Designing a nanobody against a nuclear transport factor 2 family protein

How can a few protein loops grip exposed strands and neighbouring helices at the same time? Backbone groups need hydrogen-bond partners, nonpolar side chains need cover, and charges are costly to bury alone. This site, on a nuclear transport factor 2 family protein from Gilvimarinus, poses all three problems. Every structure and outcome here is a model's prediction, untested by experiment.

Target sequence: MKHWCTAVVLWLVSALAMAQHSIQVQDQVAAYNLHDADKYASYFHDDIEVYNYPDTPVTSGKGALIATTSRTFAQHEPTSEILKVIELNDKVITLERASYKVKGTRQQMDVVKIYQFQGGLIRRMTFMN

Starting nanobody: QVQLVESGGGLAQAGGSLRLSCAASGRTFRDYNMAWFRQPPGKEREFVAAGFWSNGRTYYADSVKGRFTISRDNAKNTVYLQMNSLKPEDTAVYYCAARDPDAYVWGRAYVYWGQGTQVTVSS

Computed backbone of the complex, before any changes:
């Protein structure tokens, strides 16, 4: 009886943590689409690392990520639409459709993103296109 | 606009050393994240090393960790790749690349590329 209750609690905690990661990714994209830099930043670990697939480093640290993203908001007026979400273990994988301005003309790109977490925050974000 | 010119390639023996240089010209070099890539014969271009100015972090491909060192001299607008303990599998065309700090993340991050310099390591 006590062993069954312990196993159920551990299972429920694990399931809740997985659901929270997917929700955080979706909320992070929503903040991105509002160009709300403070809210966007709140979803990232201070030591966030951004890669182009598989392991080419692009951005390191929350300050650098925010600075780059803020310039992108101002210059390109971007949006991202999540087309698919996959959860696998501790990773969230999305197919996203980005729309952005370049010299006054809106362009579009589809990208796969892989999100990895530490302490409930996005610790690594990888772009594959 | 940034222009990148590599130099220092050539022939080396296994166990030897070479130092590659990448001279940058144009806008503020200080704000650019710099990287080295290489293309071995008959293979796709692959990441070698990167140096991030903003926080001083360096990154290396597993195949070169402990043997290669990336560094920079902001006064000369130059990035270096010190290549020690060279192996025949290090034979490749080596490219310097830079990330435009104004580039958005979804596209290719490294948009400025040099012409490449050949490194050949013989037994």
């Amino acid at each position: 009886m006590k062993h069954w209750c312990t196993a159920v609690v551990l299972w429920l905690v694990s399931a809740l943590a997985m659901a929270q990661h997917s929700i955080q990714v979706q909320d992070q994209v929503a903040a991105y689409n509002l160009h709300d830099a403070d809210k966007y930043a709140s979803y990232f670990h201070d030591d966030i690392e951004v890669y182009n697939y598989p392991d080419t480093p692009v951005t390191s640290g929350k300050g650098a990520l925010i600075a780059t993203t803020s310039r992108t908001f101002a210059q390109h007026e971007p949006t991202s639409e999540i087309l698919k979400v996959i959860e696998l273990n501790d990773k969230v994988i999305t197919l996203e459709r980005a729309s952005y301005k370049v010299k006054g003309t809106r362009q579009q790109m589809d990208v796969v993103k892989i999100y990895q977490f530490q302490g409930g925050l996005i610790r690594r974000m990888t772009f594959m296109n | 606009q940034v222009q990148l010119v590599e130099s220092g390639g050539g022939l080396a023996q296994a166990g030897g050393s070479l130092r590659l240089s990448c001279a940058a010209s144009g806008r503020t070099f200080r704000d650019y994240n710099m990287a080295w890539f290489r293309q071995p014969p008959g293979k796709e271009r692959e990441f070698v090393a990167a140096g991030f100015w903003s926080n001083g972090r360096t990154y290396y491909a597993d195949s070169v960790k402990g043997r290669f060192t990336i560094s920079r001299d902001n006064a000369k607008n130059t990035v270096y790749l010190q290549m020690n303990s060279l192996k025949p599998e290090d034979t490749a065309v080596y490219y310097c690349a830079a990330r435009d700090p104004d580039a958005y993340v979804w596209g290719r991050a490294y948009v400025y590329w040099g012409q490449g310099t050949q490194v050949t390591v013989s037994s």

Numbering is sequential along each chain and follows no antibody scheme. Mutations are always in the nanobody, whose binding loops are CDR1, CDR2 and CDR3. Each design is built on and compared with the running best, initially the starting nanobody.

1. What does F52->I do in CDR2? The phenylalanine lies against target strand residues P57, V58, T59 and S60. Result: Predicted affinity falls sharply, and no reliable complex emerges. A short, branched side chain probably cannot cover this stretch as a flat ring does.

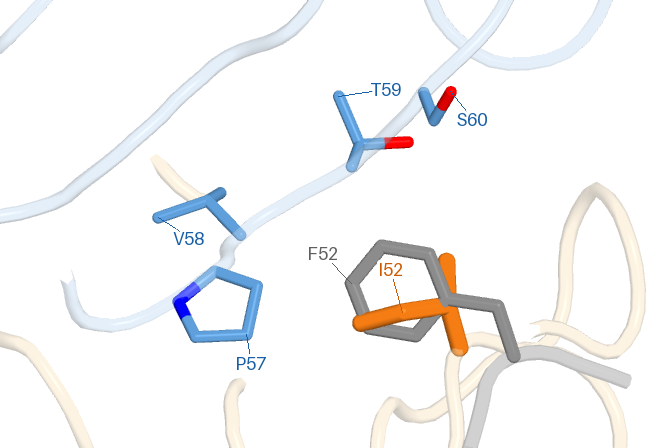
F52->I beside target P57, V58, T59 and S60, with old side chains gray, new ones orange and target residues blue in all close-ups. The close-ups each come from a single predicted structure, whose polar contacts are dashed; only those that persist from model to model count as bonds in the text.

2. What follows from Y104->W, V105->Q and W106->F in CDR3? Y104 touches target H76 and Y100, and V105 touches target F127. W106 sits among target Y32, T72, P78 and A98, its backbone hydrogen-bonded to N129. Result: This is expected to be a stronger binder and becomes the running best. The pose shifts. W104 hydrogen-bonds to target Y32 and contacts H76, A98, Y100, M109 and V111. Q105 bonds to target Y32 and T69, while F106 meets Y32, K113, M125 and F127. The rearranged rings may fill this largely nonpolar surface better, though no single mutation can take the credit.

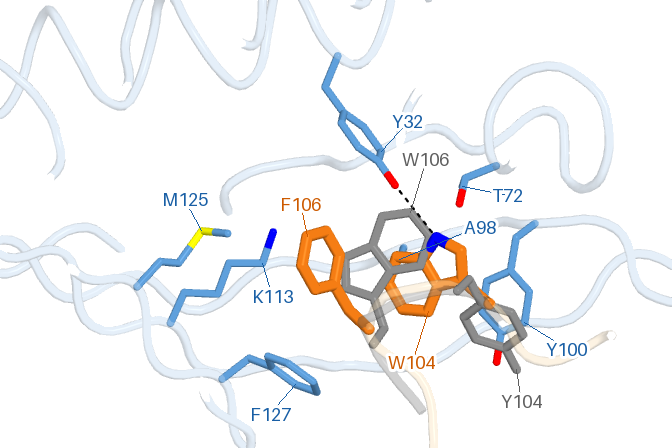
W106->F and Y104->W among target Y32, T72, A98, Y100, K113, M125 and F127.

3. How do F52->R, R57->S and F106->Y fare together? In CDR2, F52 now rests on target V58 and R57 bonds to the target S60 backbone. F106 lies against target Y32, K113, M125 and F127. Result: The trio is predicted to weaken binding greatly, leaving the pose uncertain. Charge on the strand or a hydroxyl in a nonpolar spot could be responsible.

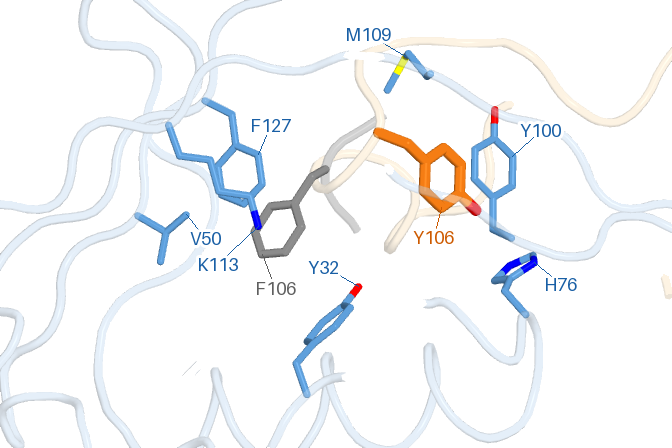
F106->Y with target Y32, V50, H76, Y100, M109, K113 and F127.

4. What about D102->H in CDR3? The aspartate hydrogen-bonds to target Q75 and, through a backbone bond, to H76. Result: Predicted affinity drops steeply, with no dependable placement. A small acid may suit this helix, which carries target R71, better than a bulkier ring.

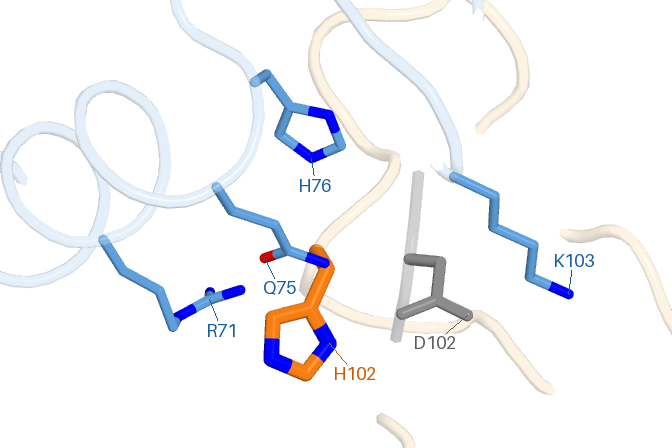
D102->H, overlaid on the earlier pose, near target R71, Q75, H76 and K103.

5. What comes of D102->N, A103->P and G107->N in CDR3? D102 bonds to target Q75, both D102 and A103 make backbone bonds with target H76, and G107 grazes target M109, F127 and N129. Result: A far weaker binder is expected, and the model cannot place it convincingly. Adding proline and removing glycine both restrict a backbone, so the loop may lose its fit.

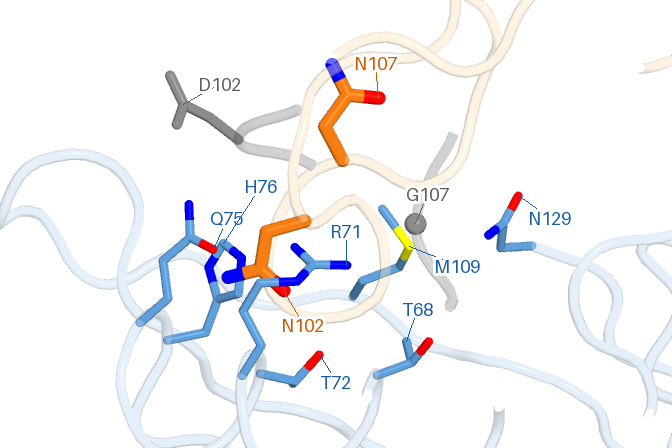
D102->N and G107->N, overlaid on the earlier pose, with target T68, R71, T72, Q75, H76, M109 and N129.

6. Where do F52->M, A103->F and Y110->F lead? F52 covers target V58, A103 has its backbone bond to target H76, and Y110 in CDR3 skims target T56. Result: They are predicted to diminish binding severely. In a shifted pose, M52 spans target P57 to T59, F103 meets H76, Y100 and V102, and F110 rests on T56. However, W104 loses its bond to target Y32 and its packing on H76 and A98, which may outweigh the gains.

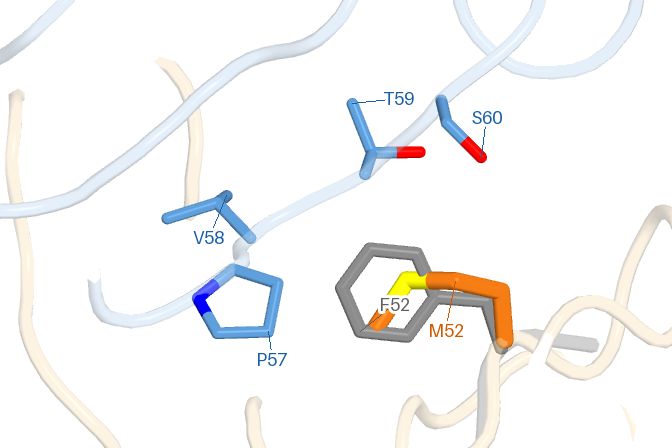
F52->M by target P57, V58, T59 and S60, with the old binder overlaid on the new pose.

7. What happens with F52->Y, Y59->I and F106->V? F52 touches target V58, Y59 in CDR2 covers target P57 and S60, and F106 sits by target Y32, K113, M125 and F127. Result: Predicted affinity plunges, and no trustworthy pose remains. Losing two rings may cost too much surface, although the added hydroxyl could also matter.

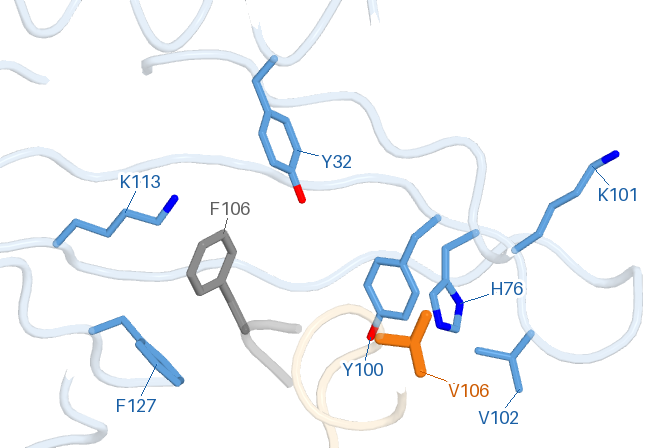
F106->V, overlaid on the earlier pose, with target Y32, H76, Y100, K101, V102, K113 and F127.

8. What does R57->K do? The arginine hydrogen-bonds to the backbone of target S60. Result: The swap is predicted to strengthen binding, so it joins the running best. K57 forms a salt bridge with target E49, F52 regains target P57 and T59, and Y59 bonds to target S60. The slimmer lysine perhaps lets CDR2 settle onto the strand.

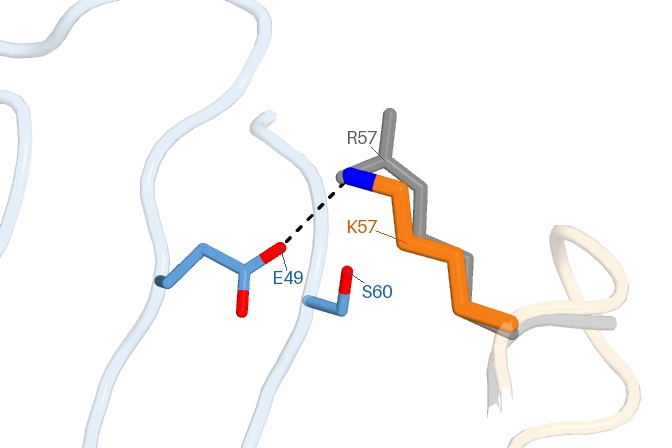
R57->K near target E49 and S60, with the old binder overlaid on the new pose.

9. How does D102->Q compare? The aspartate now leans on target Q75 and keeps its backbone bond with H76. Result: Predicted affinity falls. Q102 retains both contacts and adds a hydrogen bond to target Q75, so the contacts do not explain the decline. As with histidine, lost charge or extra size may matter.

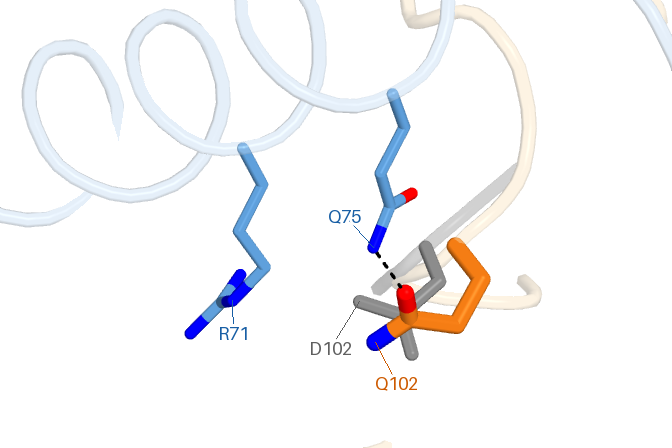
D102->Q next to target R71 and Q75.

10. What if N55->S and P101->I accompany D102->Q? N55 in CDR2 brushes target S60, P101 in CDR3 makes a backbone bond with target R71, and D102 contacts target Q75 and H76. Result: This is expected to be a much weaker binder, with no settled pose. Changing two neighbouring residues may unseat CDR3 from the helix.

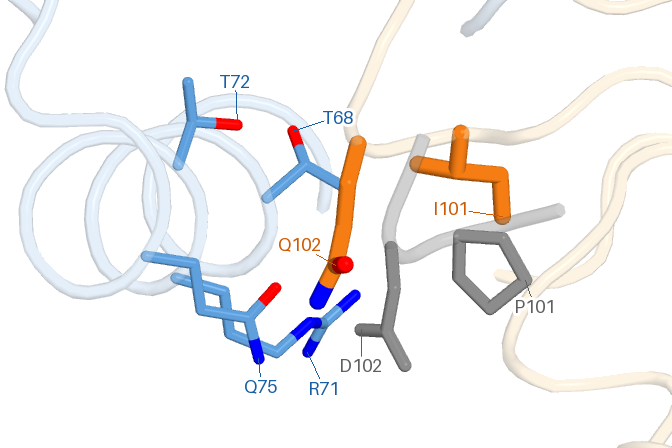
D102->Q and P101->I along target T68, R71, T72 and Q75.

11. What do F106->I, R108->K and Y110->W bring to CDR3? F106 contacts target Y32, K113, M125 and F127, R108 only just reaches target N129, and Y110 lies on target T56. Result: The set is predicted to weaken binding substantially. I106 moves to target H76 and Y100, neither K108 nor W110 holds a lasting contact, and the backbone bonds to target R71 and H76 disappear. The loop seems to lose several anchors at once.

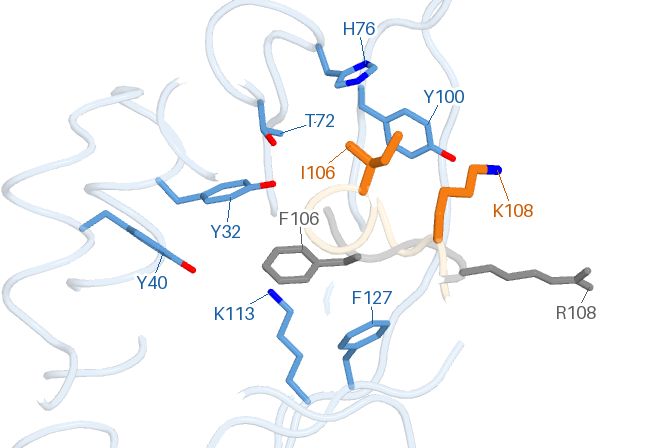
F106->I and R108->K with target Y32, Y40, T72, H76, Y100, K113 and F127.

12. And N55->S, R99->N and P101->I? N55 lightly touches target S60, R99 in CDR3 lies on target V58, and P101 has its backbone bond with target R71. Result: Predicted affinity rises, and all three enter the running best. The pose shifts, with S55 bonding to target S60, N99 bonding to the V58 backbone, and I101 packing on helix residues A64 and T68. In CDR1, D31 gains a salt bridge with target R71 and N33 a bond to T59. Short polar side chains plausibly let the strand come closer. Two of these mutations also appeared in design 10, so their value apparently depends on the residues at 99 and 102.

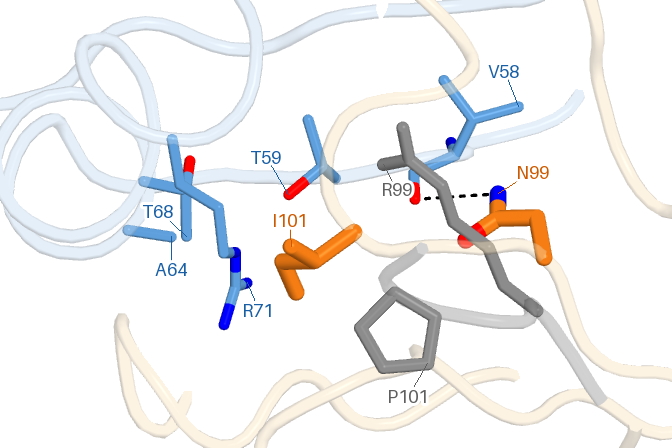
P101->I and R99->N with target V58, T59, A64, T68 and R71.

13. What is the effect of N99->I, I101->P and Y110->F? N99 bonds to the target V58 backbone and I101 covers target A64 and T68. Y110 lies along target T56 to V58 and bonds to the P57 backbone. Result: These are predicted to diminish binding heavily. I99 merely packs on target V58, F110 keeps only T56, and P101 makes a backbone bond with T68. Target R71 trades binder D31 for D102 as its partner. Losing two hydrogen bonds to the strand backbone is a likely cost.

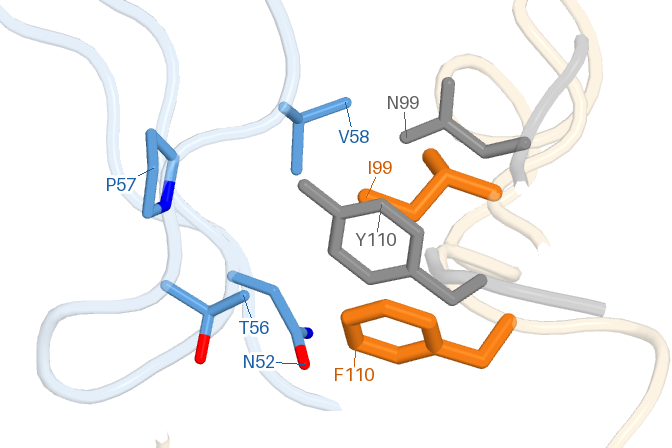
Y110->F and N99->I beside target N52, T56, P57 and V58.

14. What does W104->Y do? In the current pose, tryptophan nestles among target V50, T59, L65, M125 and F127. Result: A much weaker binder is expected. Y104 keeps target V50, L65 and F127, adds V58 and bonds to T68, but leaves T59 and M125. F106 also loses target T72 and H76. The larger ring probably fills this nonpolar pocket better and steadies its neighbours.

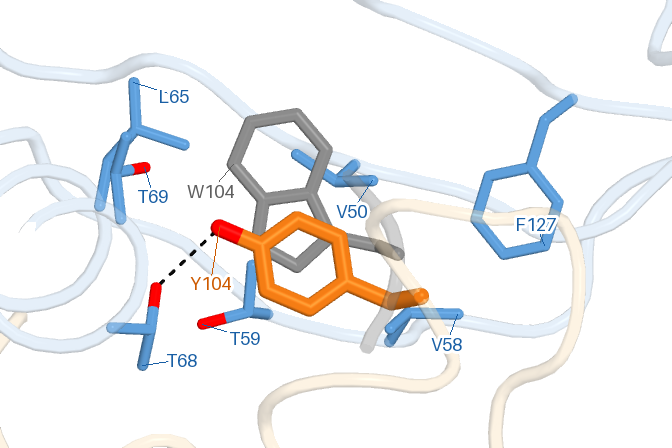
W104->Y among target V50, V58, T59, L65, T68, T69 and F127.

15. How do D102->Q, W104->N and A109->L fare in CDR3? D102 now bonds to target T72, W104 occupies its pocket, and A109 touches target N52 and F127. Result: Predicted affinity falls a long way, and the model finds no credible arrangement. A small polar residue would leave the pocket underfilled, though the other two mutations may contribute.

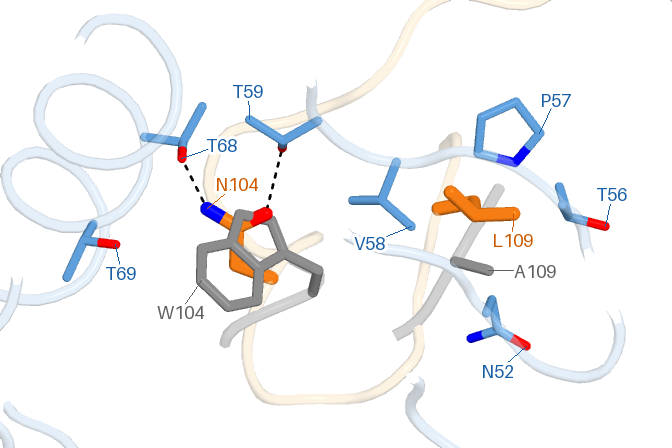
W104->N and A109->L with target N52, T56, P57, V58, T59, T68 and T69.

16. What follows from N33->D, K57->R and Y110->F? N33 bonds to target T59 and the V58 backbone, K57 now sits near the like-charged target R123, and Y110 bonds to the target P57 backbone. Result: The combination is predicted to weaken binding drastically, leaving the complex ill-defined. Aspartate and phenylalanine both lack the side-chain hydrogen-bond donors they replace, which may loosen the hold on the strand.

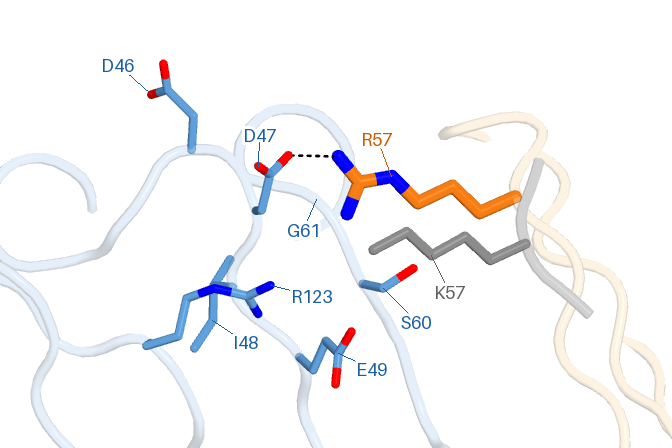
K57->R near target D46, D47, I48, E49, S60, G61 and R123.

17. What about S55->R? The serine touches and hydrogen-bonds to target S60. Result: Predicted affinity declines sharply. R55 forms a salt bridge with target D47 and packs on S60 and G61, but the bond to S60 goes. Binder D31 also loses target R71, and S54 loses target A64. The long side chain may disturb a close fit.

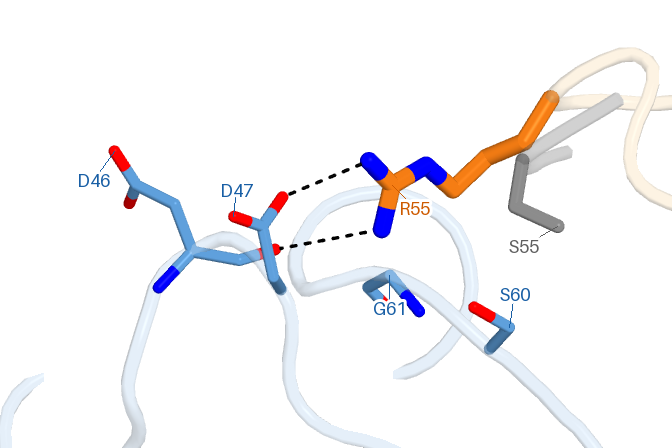
S55->R beside target D46, D47, S60 and G61.

The best design overall is design 12, which accumulates N55->S, R57->K, R99->N, P101->I, Y104->W, V105->Q and W106->F. It is expected to be a far stronger binder than the start, and its interface is modelled with confidence.

Final nanobody: QVQLVESGGGLAQAGGSLRLSCAASGRTFRDYNMAWFRQPPGKEREFVAAGFWSSGKTYYADSVKGRFTISRDNAKNTVYLQMNSLKPEDTAVYYCAANDIDAWQFGRAYVYWGQGTQVTVSS

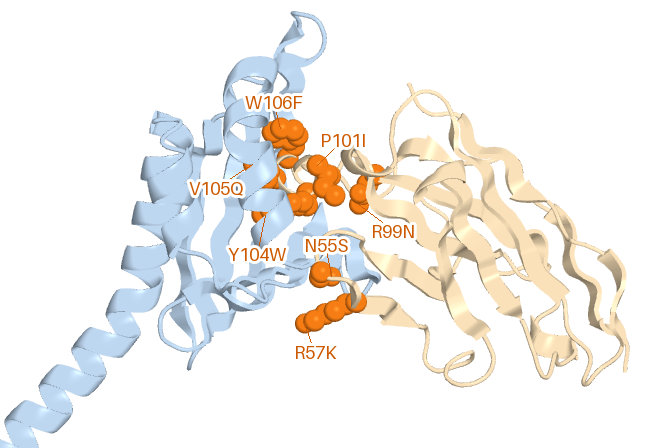
The whole final complex, with the target pale blue, the binder pale orange and side chains that differ from the start as orange spheres.

What, then, does this target want? Along its strand from T56 to S60, the predictions favor aromatic cover from binder F52, Y59 and Y110, helped by framework F37 and F47. They also favor hydrogen-bond donors facing the strand backbone, supplied by N33, N99 and Y110, and a small polar residue at 55. Lysine is preferred to arginine at 57, although its salt bridge does not survive in the final pose.

In the pocket lined by target V50, L65, M125 and F127, the predictions favor tryptophan at binder position 104. Beside the target's helical face, the best model places nonpolar I101 on A64 and T68, D102 on T72, F106 on H76 and P78, and D31 opposite R71. Several of these preferences rest on grouped mutations. The single mutations argue most directly against isoleucine at 52, arginine at 55, larger uncharged residues at 102 and a smaller ring at 104, even when the replacement gains a hydrogen bond or salt bridge.